# A minibinder against a 16S rRNA dimethyltransferase

The starting design is a 64-residue minibinder whose two helices lie against a largely helical face of the 16S ribosomal RNA (adenine(1518)-N(6)/adenine(1519)-N(6))-dimethyltransferase of Salinispira pacifica. All structures and binding outcomes here are computed, and none is measured.

Target sequence: MDCLPPVEGREVWEIGPGIGALSRELLDRSARVTMFEIDRGFIALLKELFKADIHNGSLRIVEGDASKTLFSQPERPGMIIGNLPYNVGSGIISRLLTSGFHDLPMVFTLQKEVVERICANPGTPRYGSFSVLAQYAMECRNAGNISPGSFYPAPEVSSAILRMTPEKTSCGARELAILDAVLRTLFHNRRKTLANNIKKMGEGRRIKPANGTSPGQPPPP

Starting binder: MTKEERERRLKKLRKLFQPFLEILIENIKEESGNPEEVEEIVKVFKERGKALIKFLEDLLEAED

The predicted pose of the binder on its target:
Amino acid sequence: MDCLPPVEGREVWEIGPGIGALSRELLDRSARVTMFEIDRGFIALLKELFKADIHNGSLRIVEGDASKTLFSQPERPGMIIGNLPYNVGSGIISRLLTSGFHDLPMVFTLQKEVVERICANPGTPRYGSFSVLAQYAMECRNAGNISPGSFYPAPEVSSAILRMTPEKTSCGARELAILDAVLRTLFHNRRKTLANNIKKMGEGRRIKPANGTSPGQPPPP
Amino acid sequence: MTKEERERRLKKLRKLFQPFLEILIENIKEESGNPEEVEEIVKVFKERGKALIKFLEDLLEAED
């Protein structure tokens, strides 16, 4: 909490609020909060717990998949925070960067492995296309690892706190989208070359992973 | 953006992008058994990386 920028009077988007403990503290600091939540049980609980705040307009709940709902809002926030869903967290970050949200402070809890990729030093094993995109767009910092028992409900894997701070001299969203497209093209060509080598062997043998190779994911984040 | 700010952005891009290309090249070398094929593929990857940097430089200059 003490590591967040001042929130008074700001619109804060919170992804994955759970039971709303952080949301309550934000509201106590005079922030306006928009929650993004997909779980119908949590939504029902949050509507009850925050009934007065919804009524007075200081809080609203956007129901649905954050990978979609974040990008259909007519307004933009002053800050984005929250617990990213592990299955789509890297995709959400990639889209935030290429959609012009890189001028806002962001604080996320997500899989430790993803935070390590985003923050990886150049030339180290975890450094890859997502590292290039994120670090070019924003100042990225691992603010600490979190054991699975530190949250309710507890996540099944290790988490870490990612801080993304706007750069002093911001690049444009178009530039980032072009960079992202080129990074994806370079990754695709490598995969095609590897697939061709497998075809020449004629056996469909296992492929030995190498630096920069992503395990079975959608296009690189 | 001033010329000095643009130059800092381009320097940052090169600093981040060049090591990424080197990782891709190293992976290709490790996974291939044909040295002549590797040299050709590495040449293509280096040329594409140079083209990207050149394109981004031109894009930033056009924003003047």

Binder helix 1 runs past target T169, Y136 and Y127 to R190, while helix 2 follows the target from L186 back to E175. Throughout, residues numbered up to 64 are the binder's and those above 100 are the target's. Each step is compared with the current lead, the best design so far.

## The ends of helix 1

Q: Binder E31 forms a salt bridge with target R190 and touches L194. What does E31N do?

A: It is predicted to weaken binding greatly, and the variant cannot be placed reliably. Asparagine is shorter and neutral, so the likely cost is the charge pairing with R190.

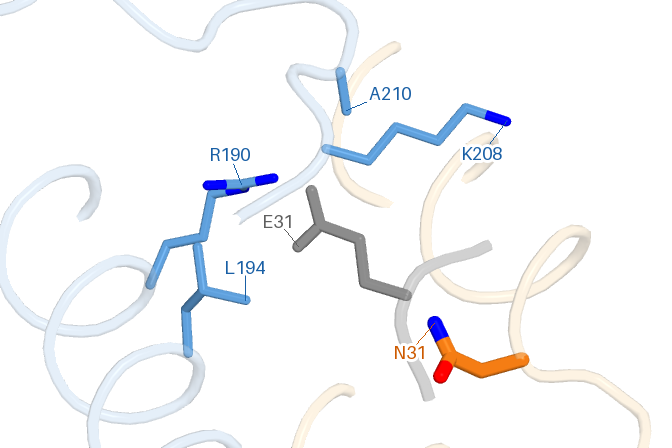
E31N laid onto the earlier pose near target R190 and L194, with the old side chain gray, the new one orange and target residues blue. In every panel, a dashed line is a polar contact in that particular model; the description keeps to bonds found in a majority of the models.

Q: R9 hydrogen-bonds to the backbone of target Y136 and T169 and also touches C171. How does R9F fare?

A: It underperforms badly in silico, with no dependable placement. Phenylalanine keeps bulk, but its ring cannot donate hydrogen bonds, which probably matters here.

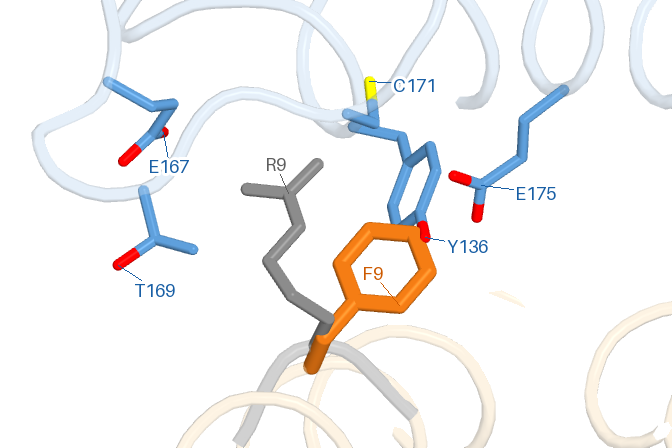
R9F laid onto the earlier pose, with target Y136, E167, T169, C171 and E175.

## The second half of helix 1

Q: I23 rests against target Y127, while E26 and the loop residue S32 have no lasting contacts. What follows from I23V/E26R/S32I?

A: The variant is a better predicted binder and becomes the current lead. V23 meets G123, R26 grazes it, and I32 finds no regular partner. The binder shifts: F17 trades L186 for F187, F20 gains Y127 and F187, and F45 leaves R190. Better seating of the aromatic rings may explain the gain, but no single swap can be credited.

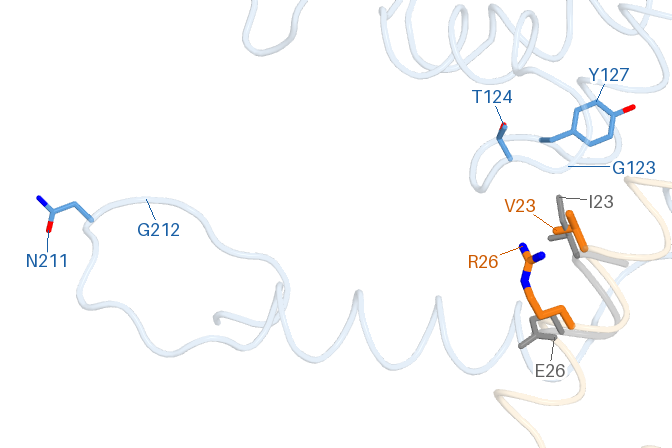
I23V and E26R, with target G123, T124 and Y127.

Q: N27 only brushes target N189. What happens with N27H?

A: Predicted binding weakens sharply, and the binder's position becomes uncertain. So faint a contact does not explain this, though the larger ring may lack room.

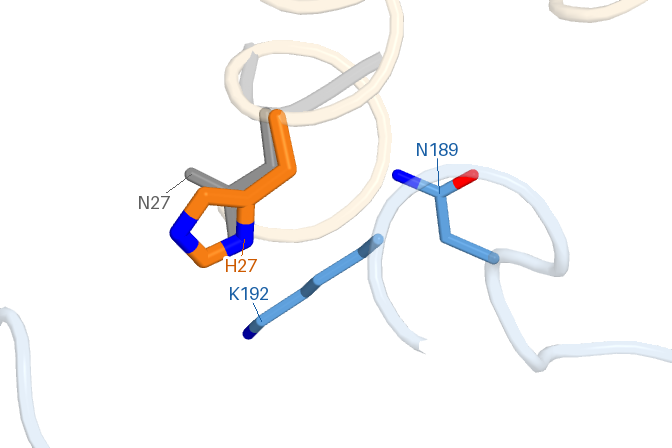
N27H laid onto the earlier pose, with target N189 and K192.

Q: L24 lies against target F187 and N189. What about L24Q?

A: It performs about the same in silico and is not kept. Q24 hydrogen-bonds to N189, perhaps making up for the lost nonpolar contact with F187.

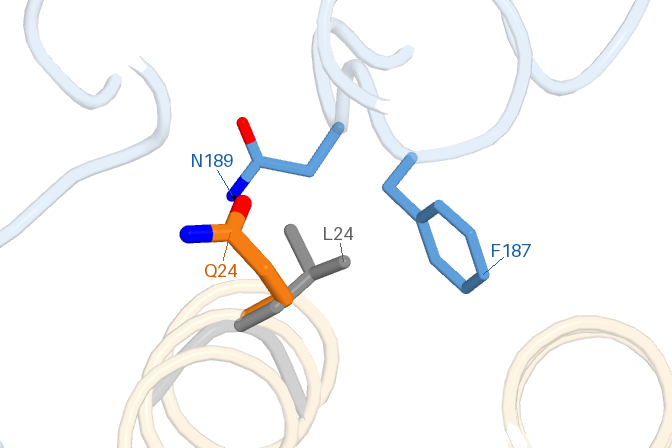
L24Q with target F187 and N189, the old binder laid onto the new pose.

## Helix 1 along the Y127 loop and Y136

Q: F20 sits among target Y127, G128, S129, V132, L183 and F187. V23 touches G123, and E37 in helix 2 has no lasting contact. How does F20Q/V23Q/E37P compare?

A: It is a far poorer predicted binder, with no trustworthy model of the complex. Glutamine brings a polar amide into F20's largely nonpolar site, and proline could disturb helix 2, but the effects cannot be separated.

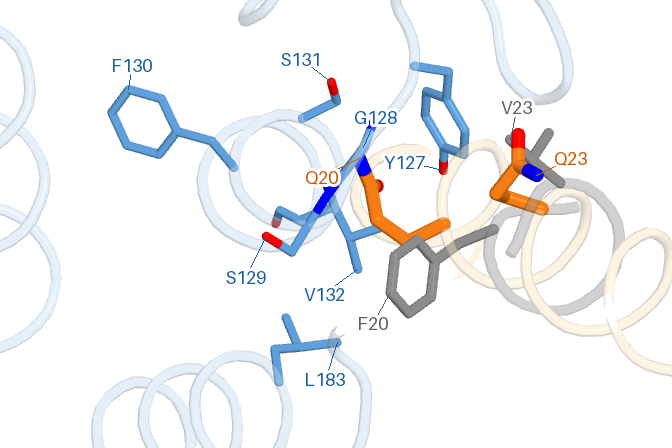
F20Q and V23Q laid onto the earlier pose, with target Y127, G128, S129, V132 and L183.

Q: L16 touches target Q135 and Y136, and its backbone hydrogen-bonds to Y127. F20 occupies its site beside V132, and F55 touches I178. What does L16I/F20L/F55N do?

A: It underperforms by a wide margin in silico and yields no reliable pose. Isoleucine branches closer to the backbone, leucine lacks the flat ring, and asparagine sets a polar group beside I178. Any of these could contribute.

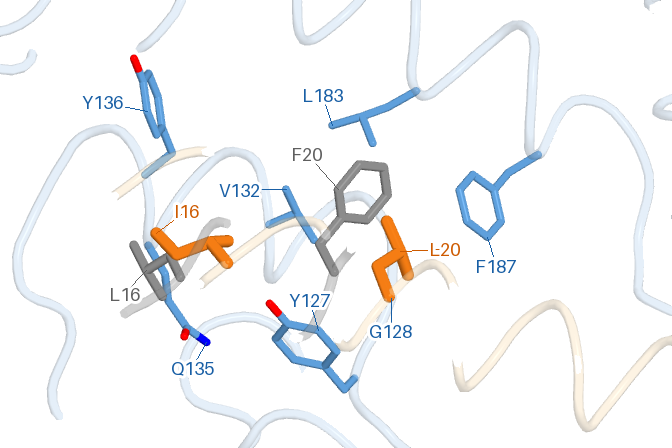
F20L and L16I, with target Y127, V132, Q135, Y136, L183 and F187.

Q: R9 still touches target Y136 and T169 and hydrogen-bonds to their backbone. What is the result of R9Y?

A: The swap is predicted to weaken binding severely, leaving the placement unresolved. Tyrosine has a hydroxyl, yet like phenylalanine it lacks arginine's charge, flexibility and multiple donors, which this position seems to need.

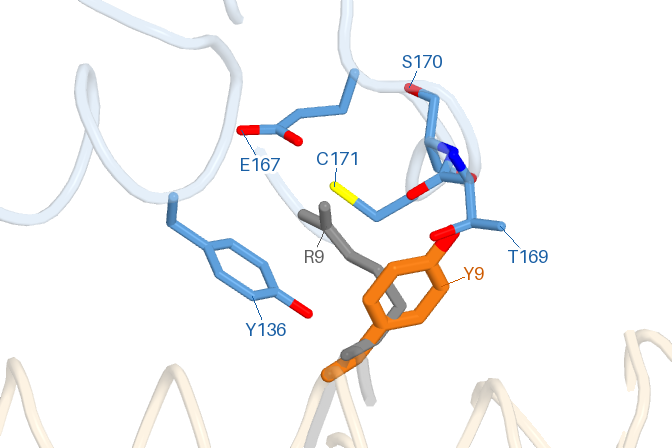
R9Y laid onto the earlier pose, with target Y136, E167, T169 and C171.

## Helix 2 near E175

Q: L56 makes only glancing contact with target E175 and L179. How does L56M fare?

A: It outperforms the current lead in silico and replaces it. M56 settles against E175, and nearby L52 gains L179. Methionine's longer, unbranched chain probably reaches a surface that leucine only skims.

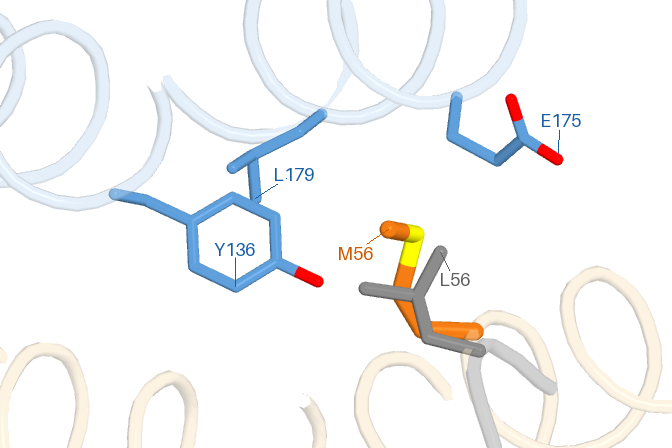
L56M, with target Y136, E175 and L179.

## Position 20 and its surroundings

Q: P19 touches target P122, F20 spans from Y127 to L183 and F187, and L59 touches E175. What comes of P19G/F20H/L59V?

A: The variant is a much poorer predicted binder. G19 only skims P122, G123 and Y127, H20 loses L183 and F187, and V59 moves to I178. In the shifted pose, N27 and I28 reach R191 and R26 hydrogen-bonds to the G123 backbone, but F17 loses L183, L21 loses F187 and L52 loses L179. The new edge contacts apparently cannot repay the lost nonpolar packing.

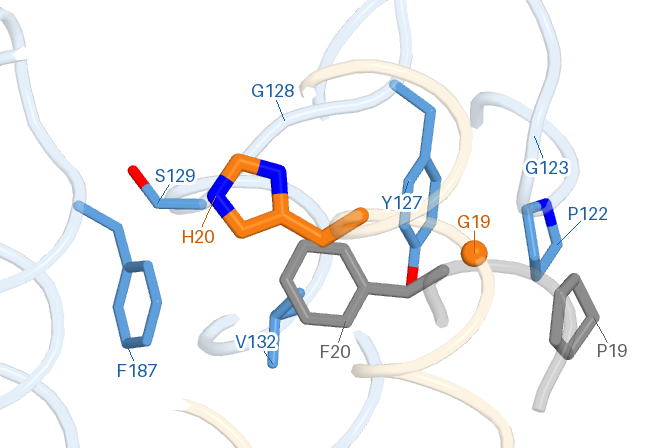
F20H and P19G, with target P122, G123, Y127, V132 and F187.

Q: R48 hydrogen-bonds to the backbone of target L186 and lies against L186 and F187. The loop residue N34 has no regular partner, and F20 sits as before. What does F20H/N34D/R48K do?

A: Predicted binding weakens greatly, and no pose can be trusted. Lysine keeps the charge but has less reach and fewer donors than arginine. That may matter, although the other swaps prevent a firm assignment.

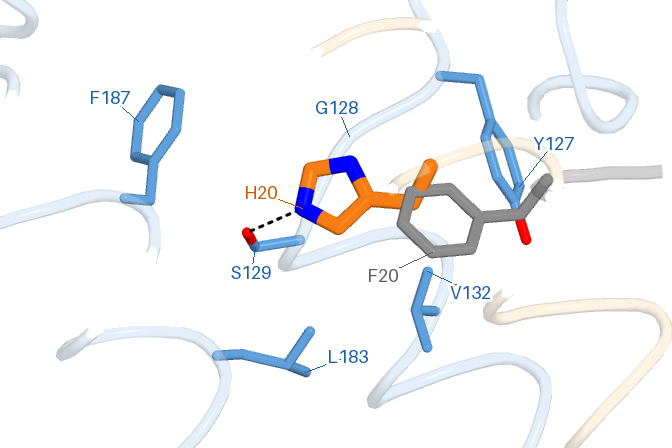
F20H, with target Y127, G128, S129, V132, L183 and F187.

Q: F20 touches the target's Y127 loop, V132, L183 and F187. What does F20H do alone?

A: It underperforms in silico, plainly but less than either preceding combination. H20 keeps the loop and V132 but loses L183 and F187. R48 also loses its packing with L186, while M56 gains L179. The smaller, more polar ring seems ill suited to the nonpolar side of the site, and the companion swaps probably added to the earlier losses.

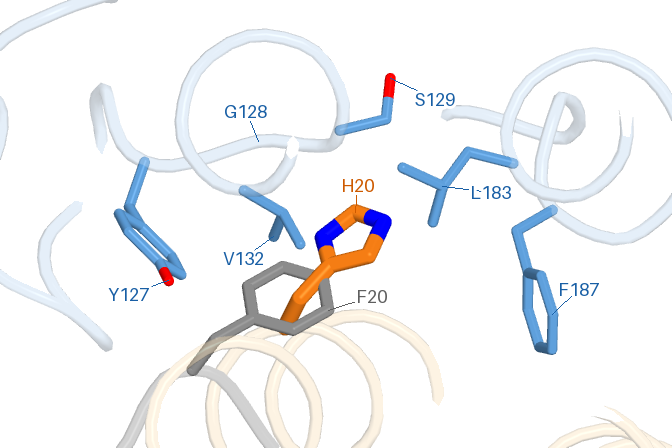
F20H as a single swap, with target Y127, V132, L183 and F187.

## The middle of helix 2

Q: F55 rests on target I178. How does F55I compare?

A: It is predicted to strengthen binding and becomes the current lead. I55 meets V182 instead, and the binder shifts. L52 gains L183, E37 reaches I198, and K12 hydrogen-bonds to the Y136 backbone, while R9 loses packing with T169, F20 with L183 and L21 with F187. A compact, still nonpolar side chain may let helix 2 seat better.

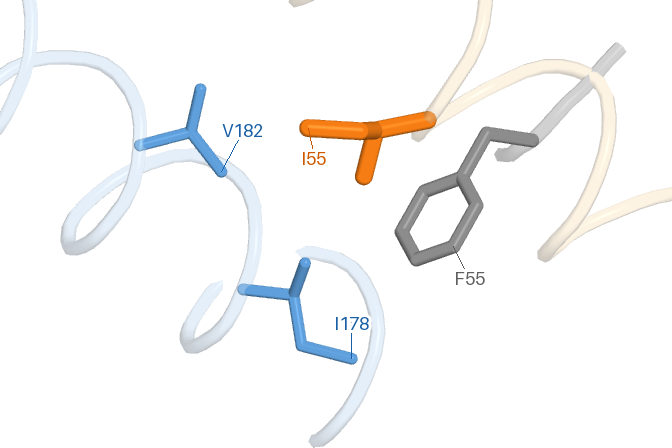
F55I, with target I178 and V182.

Q: R48 now hydrogen-bonds to target T193 as well as the L186 backbone, and still lies along L186 and F187. What happens with R48H?

A: It is a far poorer predicted binder. H48 hydrogen-bonds to N189 instead, and the pose moves. F17 and L24 gain L186 and F20 regains L183, but L13 loses L179, F17 loses F187 and E37 loses I198. Histidine is probably too short to combine packing and hydrogen bonding as arginine does.

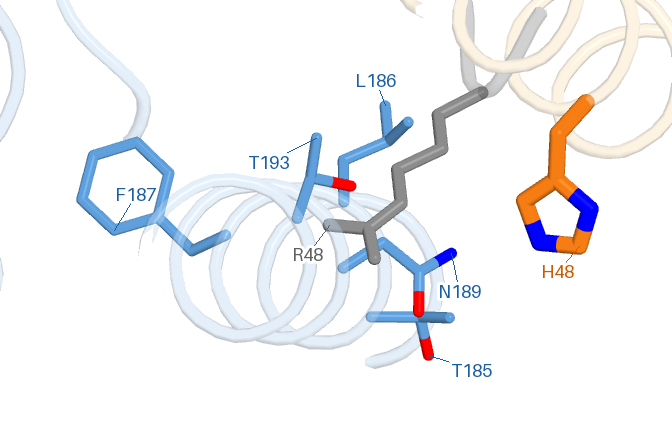
R48H, with target L186, F187, N189 and T193.

## Contacts across both helices

Q: F20 touches the target's Y127 loop, V132 and F187, N34 grazes R205, and L59 lies against E175 and I178. What is the result of F20H/N34D/L59V?

A: It underperforms the current lead in silico. H20 loses F187, D34 has no lasting contact, and V59 keeps both partners, while a shift brings E31 to R191. The drop resembles that of F20H alone, so histidine is the likeliest cause, though it is not isolated here.

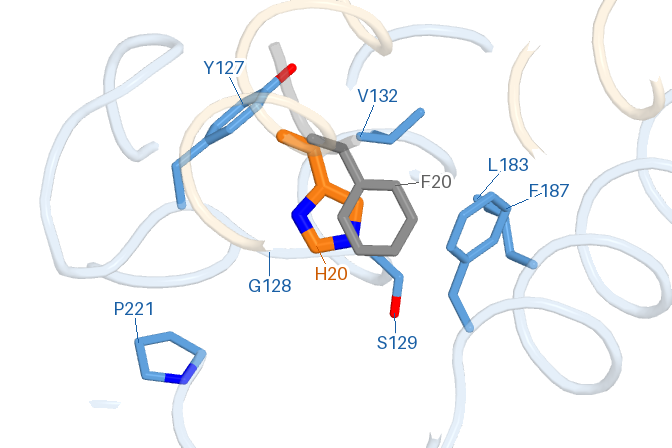
F20H, with target Y127, G128, S129, V132, L183 and F187.

## What the target wants

The best design carries I23V/E26R/S32I/F55I/L56M. It is a far better predicted binder than the start, and its interface is modelled with confidence.

Final binder: MTKEERERRLKKLRKLFQPFLEVLIRNIKEEIGNPEEVEEIVKVFKERGKALIKIMEDLLEAED

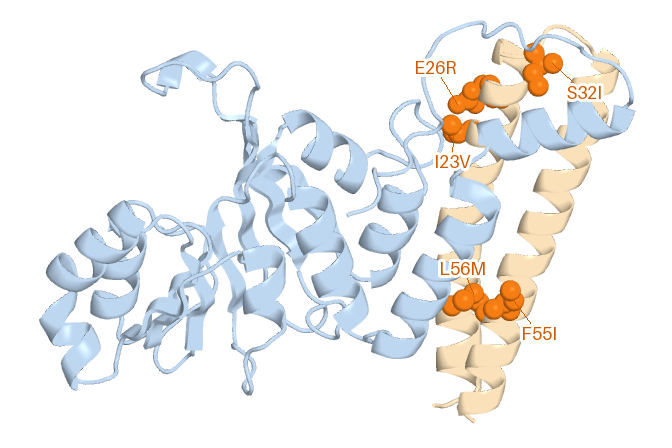
The whole final complex, with the target pale blue, the binder pale orange and the side chains that differ from the start as orange spheres.

The predictions favor a nonpolar center. Phenylalanine at binder position 20 spans the target's Y127 loop, V132 and F187, with L13, L16, F17 and L52 covering the surface around Y136, L179 and L183. On helix 2, they favor compact isoleucine at 55 against V182 and flexible methionine at 56 against E175 and L179. V23, R26 and I32 are supported only as a group, and position 24 accepts leucine or glutamine.

Around that center, they favor long, charged side chains. R48 hydrogen-bonds to T193 and the L186 backbone, and E31 pairs with R190. R9, which begins by bonding to the target backbone, forms a salt bridge with E175 in the final model.

The predictions argue against phenylalanine or tyrosine at 9, asparagine at 31, and histidine at 20, 27 or 48. New contacts at the rim are best not bought at the expense of central packing.